Client: The target is a DUF309 domain-containing protein from Bacillaceae, possibly just one domain of it: MYPEEYIQYLVHFHADRDYFECHEVLEEYWKEADPRNKDSVWVGLILFAVSAYHHRRGNFKGAERTLRKSRSILDKVPLQLKELGISAREFTLLISGRLEGIAKGEPYSSPFIPLADHELASLCIRTAESLGLVWGSPSDLSDRMLIHRHSMRDRTDVILERKAAWDARNDTE

The starting design is an 81-residue minibinder: MKFADLSPEDRAIVRKEGERALARARRYFRDPARYERGFEPGLDGVARALAEGETSIELIDEETLTILFFMMLMTNPELDQ

This is the structural model for those sequences.
């Protein structure tokens, strides 16, 4: 069973790309679950999202610093990544490739965290749909095309109505 | 670099947005005391981030400073108390 905050992180990370919200939900969870462990998997995931936040805003040095710190933490906890349904090997490759691209000044591109647990991926897809959002899955690209086609049939007014319903639940962060 | 080394204009921007970030921490986190204790040292941290190019004055806003304060809490053991 995955923590609700981790599901929220994955949904915001892949569906609406709200990296600031990714930071907020996991920081509060980390402080409750493991408040002084600065080498926790949660801190590593927060910093990955923070790197994407900086990169998208054109802050290459901030993106590099936060991603290097993320890598240093996540390299120490491959079993915890596996327990979170992440392919640790593929995630390490993703991080190294992004660091190389940032160092070369490559523009931001949206990353996909490699989810090896298909039940987790299915839960995240359903959660994103219930919020009126469109999920992208990095490990099953053929299914991504089908899922994106279905989600893209929704009209803008339907998407906004689902977003408003989400905000009205008093779960906004 | 220290917060006092910033131009008066930059100090005003950083302090204003930092105060907004601190107000957010008071509303969002169950125990904001670490953020409150770390606020003035955090302003020095923002000045260092500007000098090192981790951010720029044009990017300073409440969200960016919320993130930078998190980073400083992660890297500064003096703020763990």
């Amino acid at each position: 069973m995955y923590p609700e905050e981790y599901i929220q992180y994955l949904v915001h990370f892949h569906a609406d790309r709200d990296y600031f919200e990714c930071h907020e939900v996991l920081e509060e969870y980390w402080k409750e679950a493991d408040p002084r462990n600065k080498d926790s998997v949660w801190v590593g995931l927060i910093l990955f999202a923070v790197s994407a936040y900086h990169h998208r805003r054109g802050n290459f040095k901030g993106a590099e610093r936060t991603l290097r710190k993320s890598r240093s933490i996540l390299d120490k906890v491959p079993l915890q990544l596996k327990e979170l349904g992440i392919s640790a090997r593929e995630f390490t490759l993703l991080i190294s490739g992004r660091l190389e691209g940032i160092a070369k000044g490559e523009p931001y591109s949206s990353p996909f965290i490699p989810l090896a647990d298909h039940e987790l991926a299915s839960l995240c897809i359903r959660t994103a749909e219930s919020l009126g959002l469109v999920w992208g899955s990095p490990s099953d690209l053929s299914d991504r095309m089908l899922i994106h086609r279905h989600s893209m049939r929704d009209r803008t007014d339907v998407i906004l109505e689902r977003k408003a319903a989400w905000d009205a639940r008093n779960d906004t962060e | 670099m220290k917060f006092a080394d910033l131009s008066p204009e930059d100090r005003a921007i950083v302090r204003k947005e930092g105060e907004r970030a601190l107000a957010r921490a008071r509303r969002y986190f169950r125990d904001p005391a670490r953020y409150e204790r770390g606020f003035e040292p955090g302003l020095d941290g923002v000045a260092r981030a500007l000098a090192e190019g981790e951010t720029s004055i044009e990017l300073i806003d409440e969200e960016t400073l919320t993130i930078l304060f998190f980073m400083m809490l992660m890297t500064n053991p003096e703020l763990d108390q």

How does it sit on the target?

Consultant: The binder's third helix lays I67, F70, M71 and M74 against a largely hydrophobic surface that includes target F20, W30, V43, I46, L47, V50 and Y53. Binder R24 and Y28, on the first helix, face an acidic stretch around target E24 and E28, while binder D61, in a loop, pairs with target R57. All structures and binding outcomes here are computational predictions, not measurements. Each mutant is made from, and compared with, the best design so far, the incumbent.

Client: Is predicted binding lower or higher after R30K?

Consultant: Lower. The arginine in this binder loop only grazes target E28 and E32. Lysine forms a salt bridge with E32, and binder D61 gains contact with target H150, so the contacts don't explain the decline. The starting design remains the incumbent.

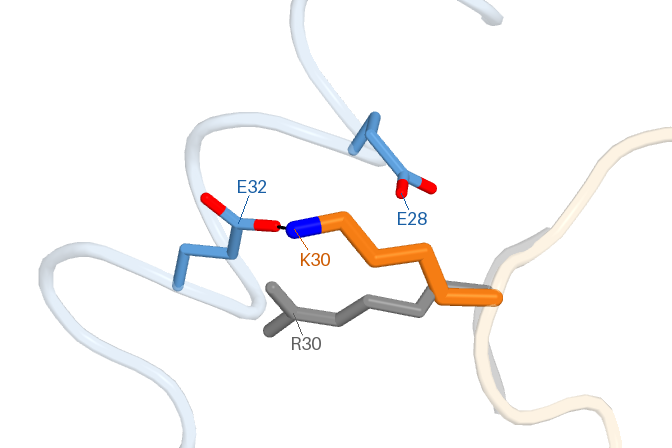
R30K beside target E28 and E32, with the old side chain gray, the new one orange and target residues blue. Throughout, dashed lines are the polar contacts of just the one model drawn; the text counts only contacts that most of the models share.

Client: Gain, loss or no change from R24V?

Consultant: A large predicted loss. Binder R24 rests against target F20 and forms a salt bridge with E24. With valine, the binder cannot be placed reliably. A short, uncharged side chain presumably lacks both the reach and the charge that this spot rewards, so R24 stays.

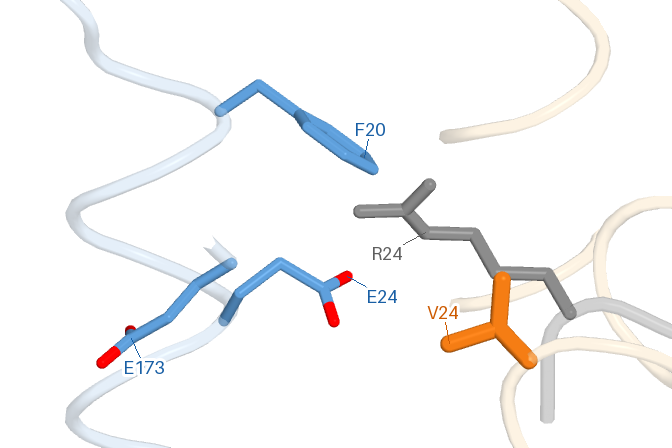
R24V with target F20, E24 and E173.

Client: What is the expected outcome of I67K relative to the incumbent?

Consultant: Likely impaired, and severely. Binder I67, on the third helix, nestles against target F20, V50 and Y53, and the mutant has no dependable bound arrangement. The probable cause is the cost of burying a charge among hydrophobic side chains.

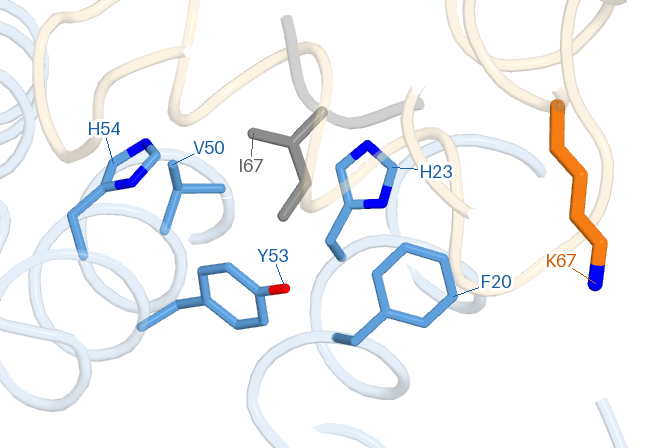
I67K among target F20, H23, V50, Y53 and H54.

Client: Is the E52Q mutant a poorer binder than the incumbent?

Consultant: No, it is predicted to be about equivalent. This second-helix position hydrogen-bonds to target K61 through its backbone, which glutamine does too. The side-chain charge seems to matter little, and E52 is retained.

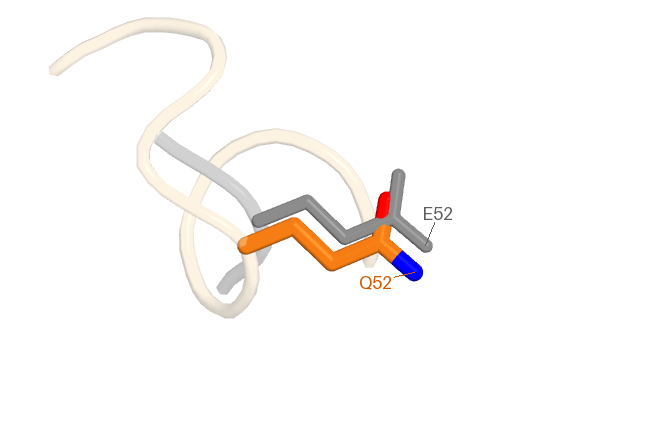
E52Q, with no target residue near enough to be drawn.

Client: Is binding better after E63L, or not?

Consultant: Not better; it is predicted to be far worse. Binder E63, on the third helix, lies against target F20 and hydrogen-bonds to Y53. No trustworthy pose emerges with leucine. It could offer a nonpolar surface but no side-chain hydrogen bond, which suggests that glutamate's polar end matters.

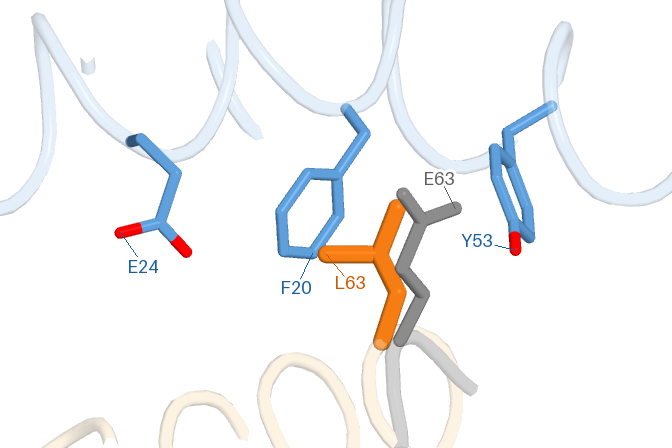
E63L with target F20, E24 and Y53.

Client: Would you tag the R30H mutant better, worse or a tie?

Consultant: Worse, by a wide predicted margin. Binder R30 only brushes target E28 and E32, yet with histidine the binder's placement becomes uncertain. Such faint contacts don't account for so large an effect.

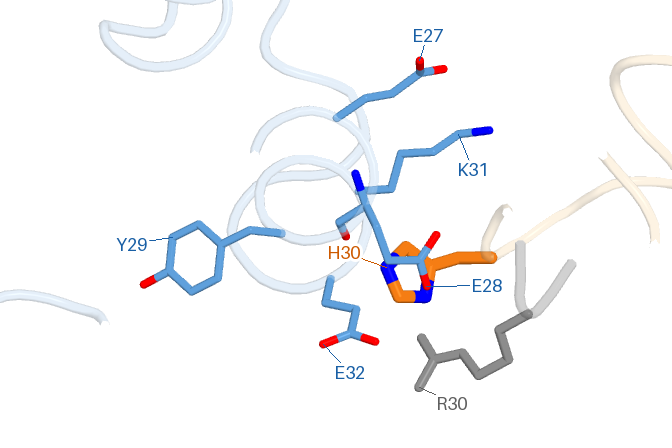
R30H near target E27, E28, K31 and E32.

Client: Does Y28R make modelled binding lower or higher?

Consultant: Higher, and this mutant becomes the incumbent. On the first helix, tyrosine leans on target E24 and E28 and hydrogen-bonds to the backbone of E24. Arginine still lies against E24 and forms salt bridges with target E21, E24 and E28. A long, positive side chain appears to suit this acidic patch better. Elsewhere, binder D61 meets target H150, and binder R20 comes against the like-charged target R153.

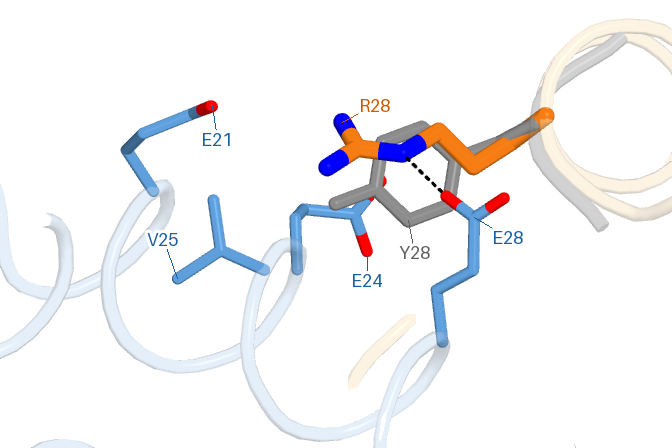
Y28R with target E21, E24, V25 and E28.

Client: Is P32G a gain, a loss or no change?

Consultant: A heavy loss in the prediction. Binder P32 sits in a loop with no lasting target contact, and the glycine mutant yields no reliable complex. Proline restricts the backbone whereas glycine frees it, so the loop may need that stiffness, though the contacts can't confirm this.

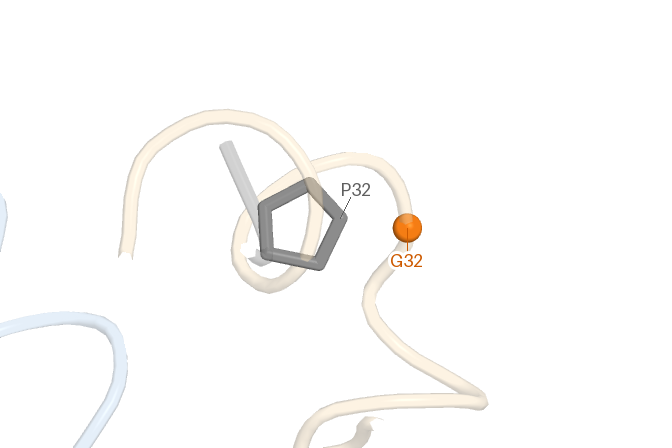
P32G, with no target residue close enough to show.

Client: How is E52D expected to compare with the incumbent?

Consultant: Likely comparable. Binder E52 now only skims target K61, and the shorter aspartate does the same. As with glutamine, the side chain seems to contribute little, and the incumbent stands.

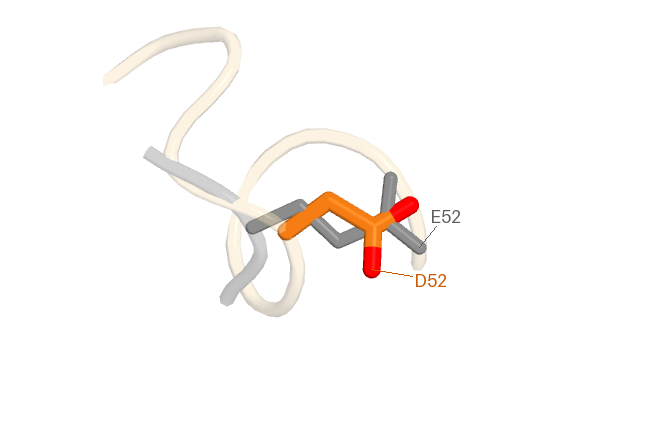
E52D, without any target residue in drawing range.

Client: Does T66S give a poorer binder?

Consultant: No, a better one by prediction, and the change is carried forward. Threonine and serine both touch target F20 from the third helix. Serine keeps the hydroxyl and drops a methyl group, which might ease the fit. A like-charge approach between binder R34 and target K31 also disappears, but neither observation firmly explains the gain.

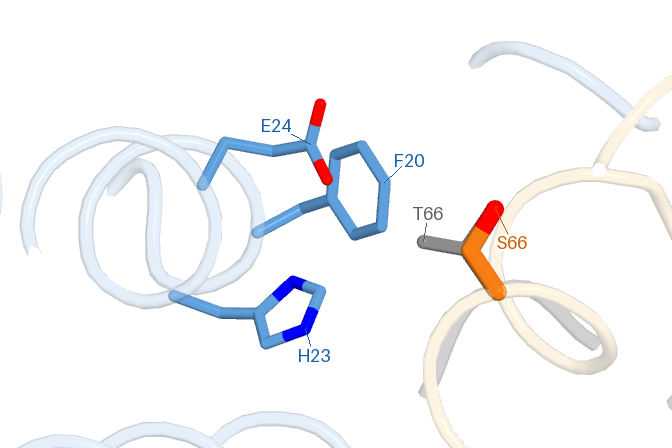
T66S with target F20, H23 and E24.

Client: Is binding better with T75E, or not?

Consultant: Better, yes, as modelled, so E75 joins the incumbent. Threonine at this third-helix position has no consistent partner, while glutamate reaches target R65 and K69 and forms salt bridges. Matching that basic patch plausibly supplies the gain. Meanwhile, binder R24 settles against target E24, binder R34 returns to the like-charged target K31, and binder M74 loses touch with target W30.

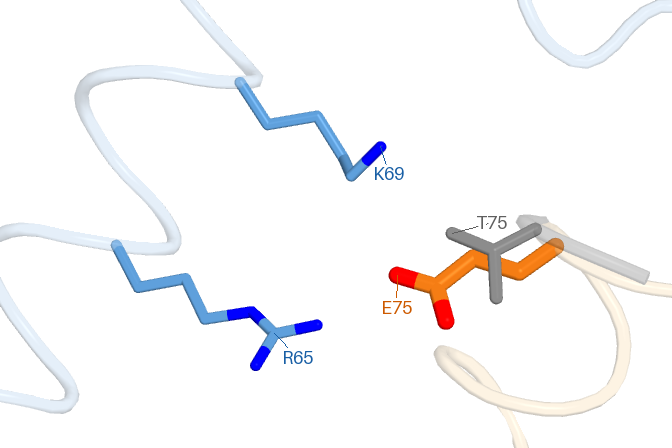
T75E with target R65 and K69.

Client: Better, worse or tie for K16R?

Consultant: A predicted tie. Binder K16, on the first helix, makes no regular contact. Arginine comes near target R169, and binder R48 nears target R65, but both approaches put positive beside positive and offer no evident benefit. K16 stays.

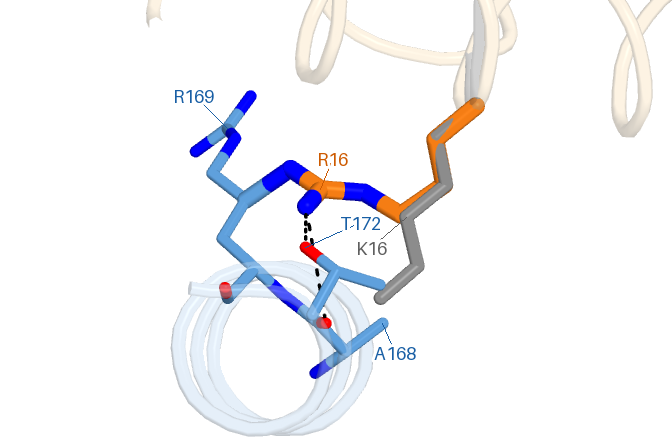
K16R near target A168, R169 and T172.

Client: Is computed binding lower or higher after M74L?

Consultant: Higher, making this the new incumbent. From the third helix, methionine contacts target K38 and V43. Leucine fits against target W30, V43, L47 and K69, so its branched shape probably fills this hydrophobic site better. Binder Y35 also gains contact with target E27, and the backbone of binder I57 hydrogen-bonds to target R155. The gain comes even though binder E75 loses its salt bridge to target K69 and binder R48 approaches target R65.

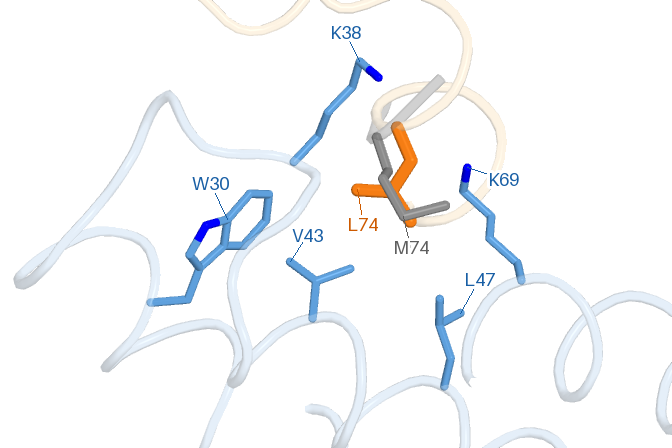
M74L among target W30, K38, V43, L47 and K69.

Client: Gain, loss or no change with F70Y?

Consultant: A predicted loss. Binder F70, on the third helix, sits against target H23, E27, W30 and I46, and tyrosine keeps the same neighbours. The contacts alone don't explain it, but the added hydroxyl may be costly to bury without a hydrogen-bond partner.

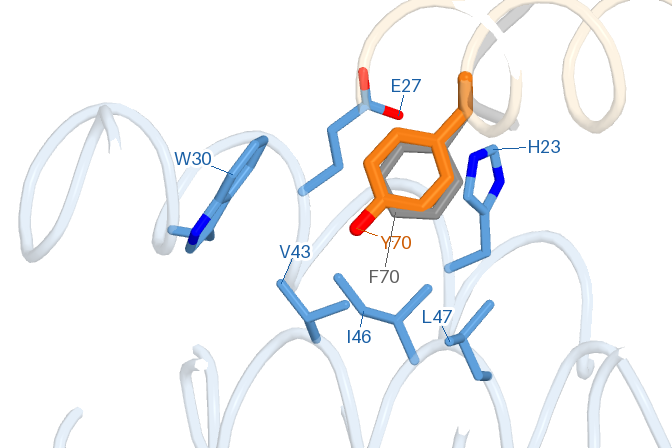
F70Y among target H23, E27, W30, V43, I46 and L47.

Client: What outcome do you expect for D61E against the incumbent?

Consultant: Likely impaired. In its loop, binder D61 forms a salt bridge with target R57 and touches H150 and S151. Glutamate keeps these and adds hydrogen bonds to target Y53 and S151. However, binder L59 loses contact with target R57, and binder T64 loses its hydrogen bond to R57 while coming against Y53. The extra length may disturb the arrangement around R57 by more than the new bonds repay.

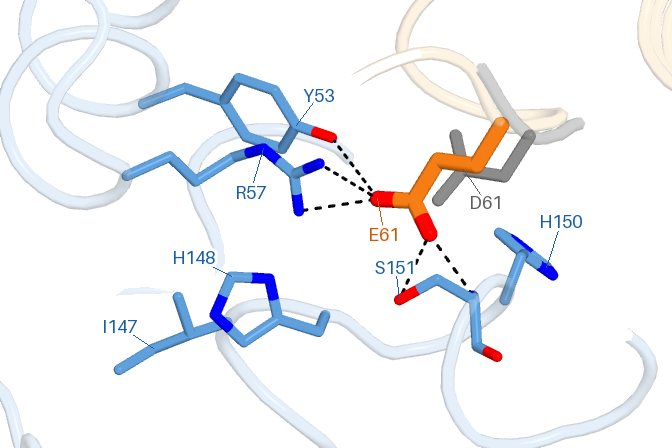
D61E with target Y53, R57, H150 and S151.

Client: Is the F70M mutant a poorer binder than the incumbent?

Consultant: Yes, it is predicted to be poorer. Methionine retains the contacts with target H23, E27 and I46 but misses W30. Taken with the tyrosine result, this suggests that the site prefers an aromatic ring without a polar tip. F70 stays.

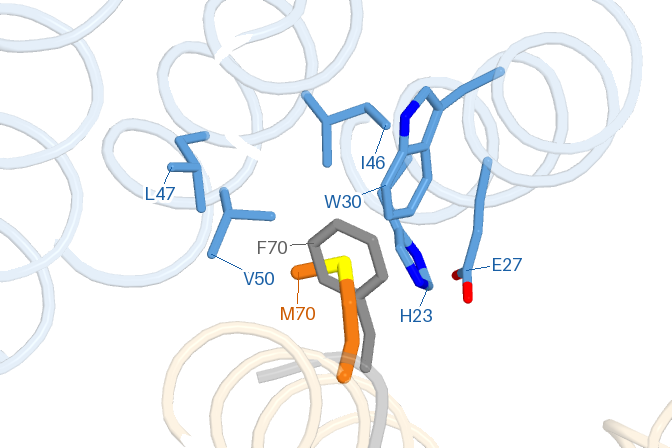
F70M among target H23, E27, W30, I46, L47 and V50.

Client: Does R20K improve binding, or not?

Consultant: It doesn't; predicted binding is essentially unchanged. Neither arginine nor lysine at this first-helix position holds a persistent target contact in the current design, and the charge is preserved. The incumbent keeps R20.

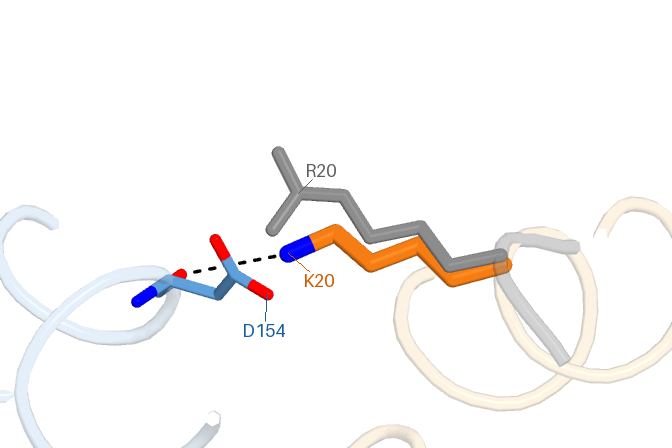
R20K near target D154.

Client: How would you tag R30H on the present incumbent: better, worse or tie?

Consultant: A tie in the prediction, so R30 stays. Arginine and histidine each just graze target E28, though binder I57 loses its backbone hydrogen bond to target R155. The same change is far more damaging in the starting design. Perhaps the improved interface tolerates it better, so an outcome in one background need not transfer to another.

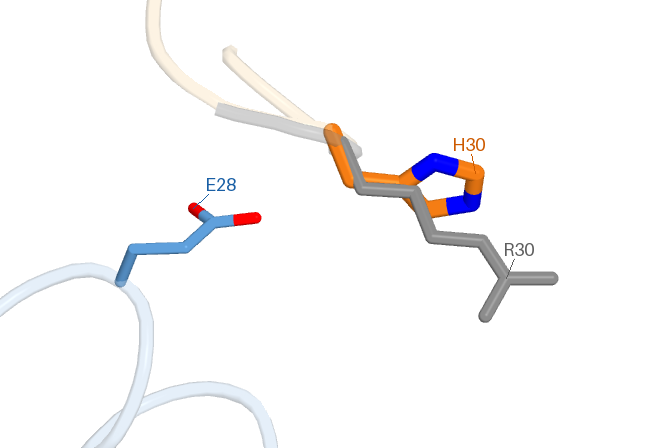
R30H beside target E28.

Client: Which design comes out best overall?

Consultant: The one carrying Y28R/T66S/M74L/T75E: MKFADLSPEDRAIVRKEGERALARARRRFRDPARYERGFEPGLDGVARALAEGETSIELIDEETLSILFFMMLLENPELDQ

It is predicted to bind far better than the starting design, and its interface is modelled with confidence.

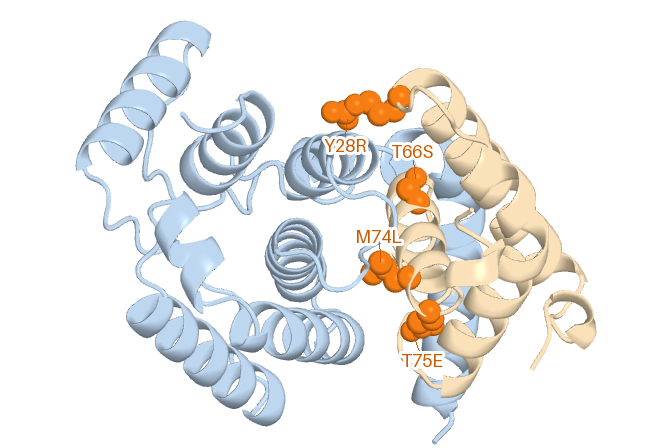
The whole final complex, with the target pale blue, the binder pale orange and the side chains that differ from the start as orange spheres.

Client: What does this target want from a binder?

Consultant: The predictions favor a hydrophobic face on the third helix. That means binder I67 against target F20, V50 and Y53, phenylalanine at 70 against target W30 and I46, and leucine at 74 against target W30, V43 and L47. Alongside, serine is preferred to threonine at binder position 66.

Around that face, they favor complementary charges. Binder R24 and R28 meet the acidic patch at target E21 and E24, while binder E75 pairs with target R65. Binder E63 bonds to target Y53 and R149, and the short aspartate at binder 61 suits target R57.

They argue against a positive charge at binder position 67, nonpolar replacements like those tried at 24 and 63, tyrosine or methionine at 70, and a longer acid at 61. Positions 16, 20 and 52 tolerate conservative changes without benefit. The binder loop holding R30 and P32 hardly contacts the target, yet changes there can be costly, so the predictions favor keeping both.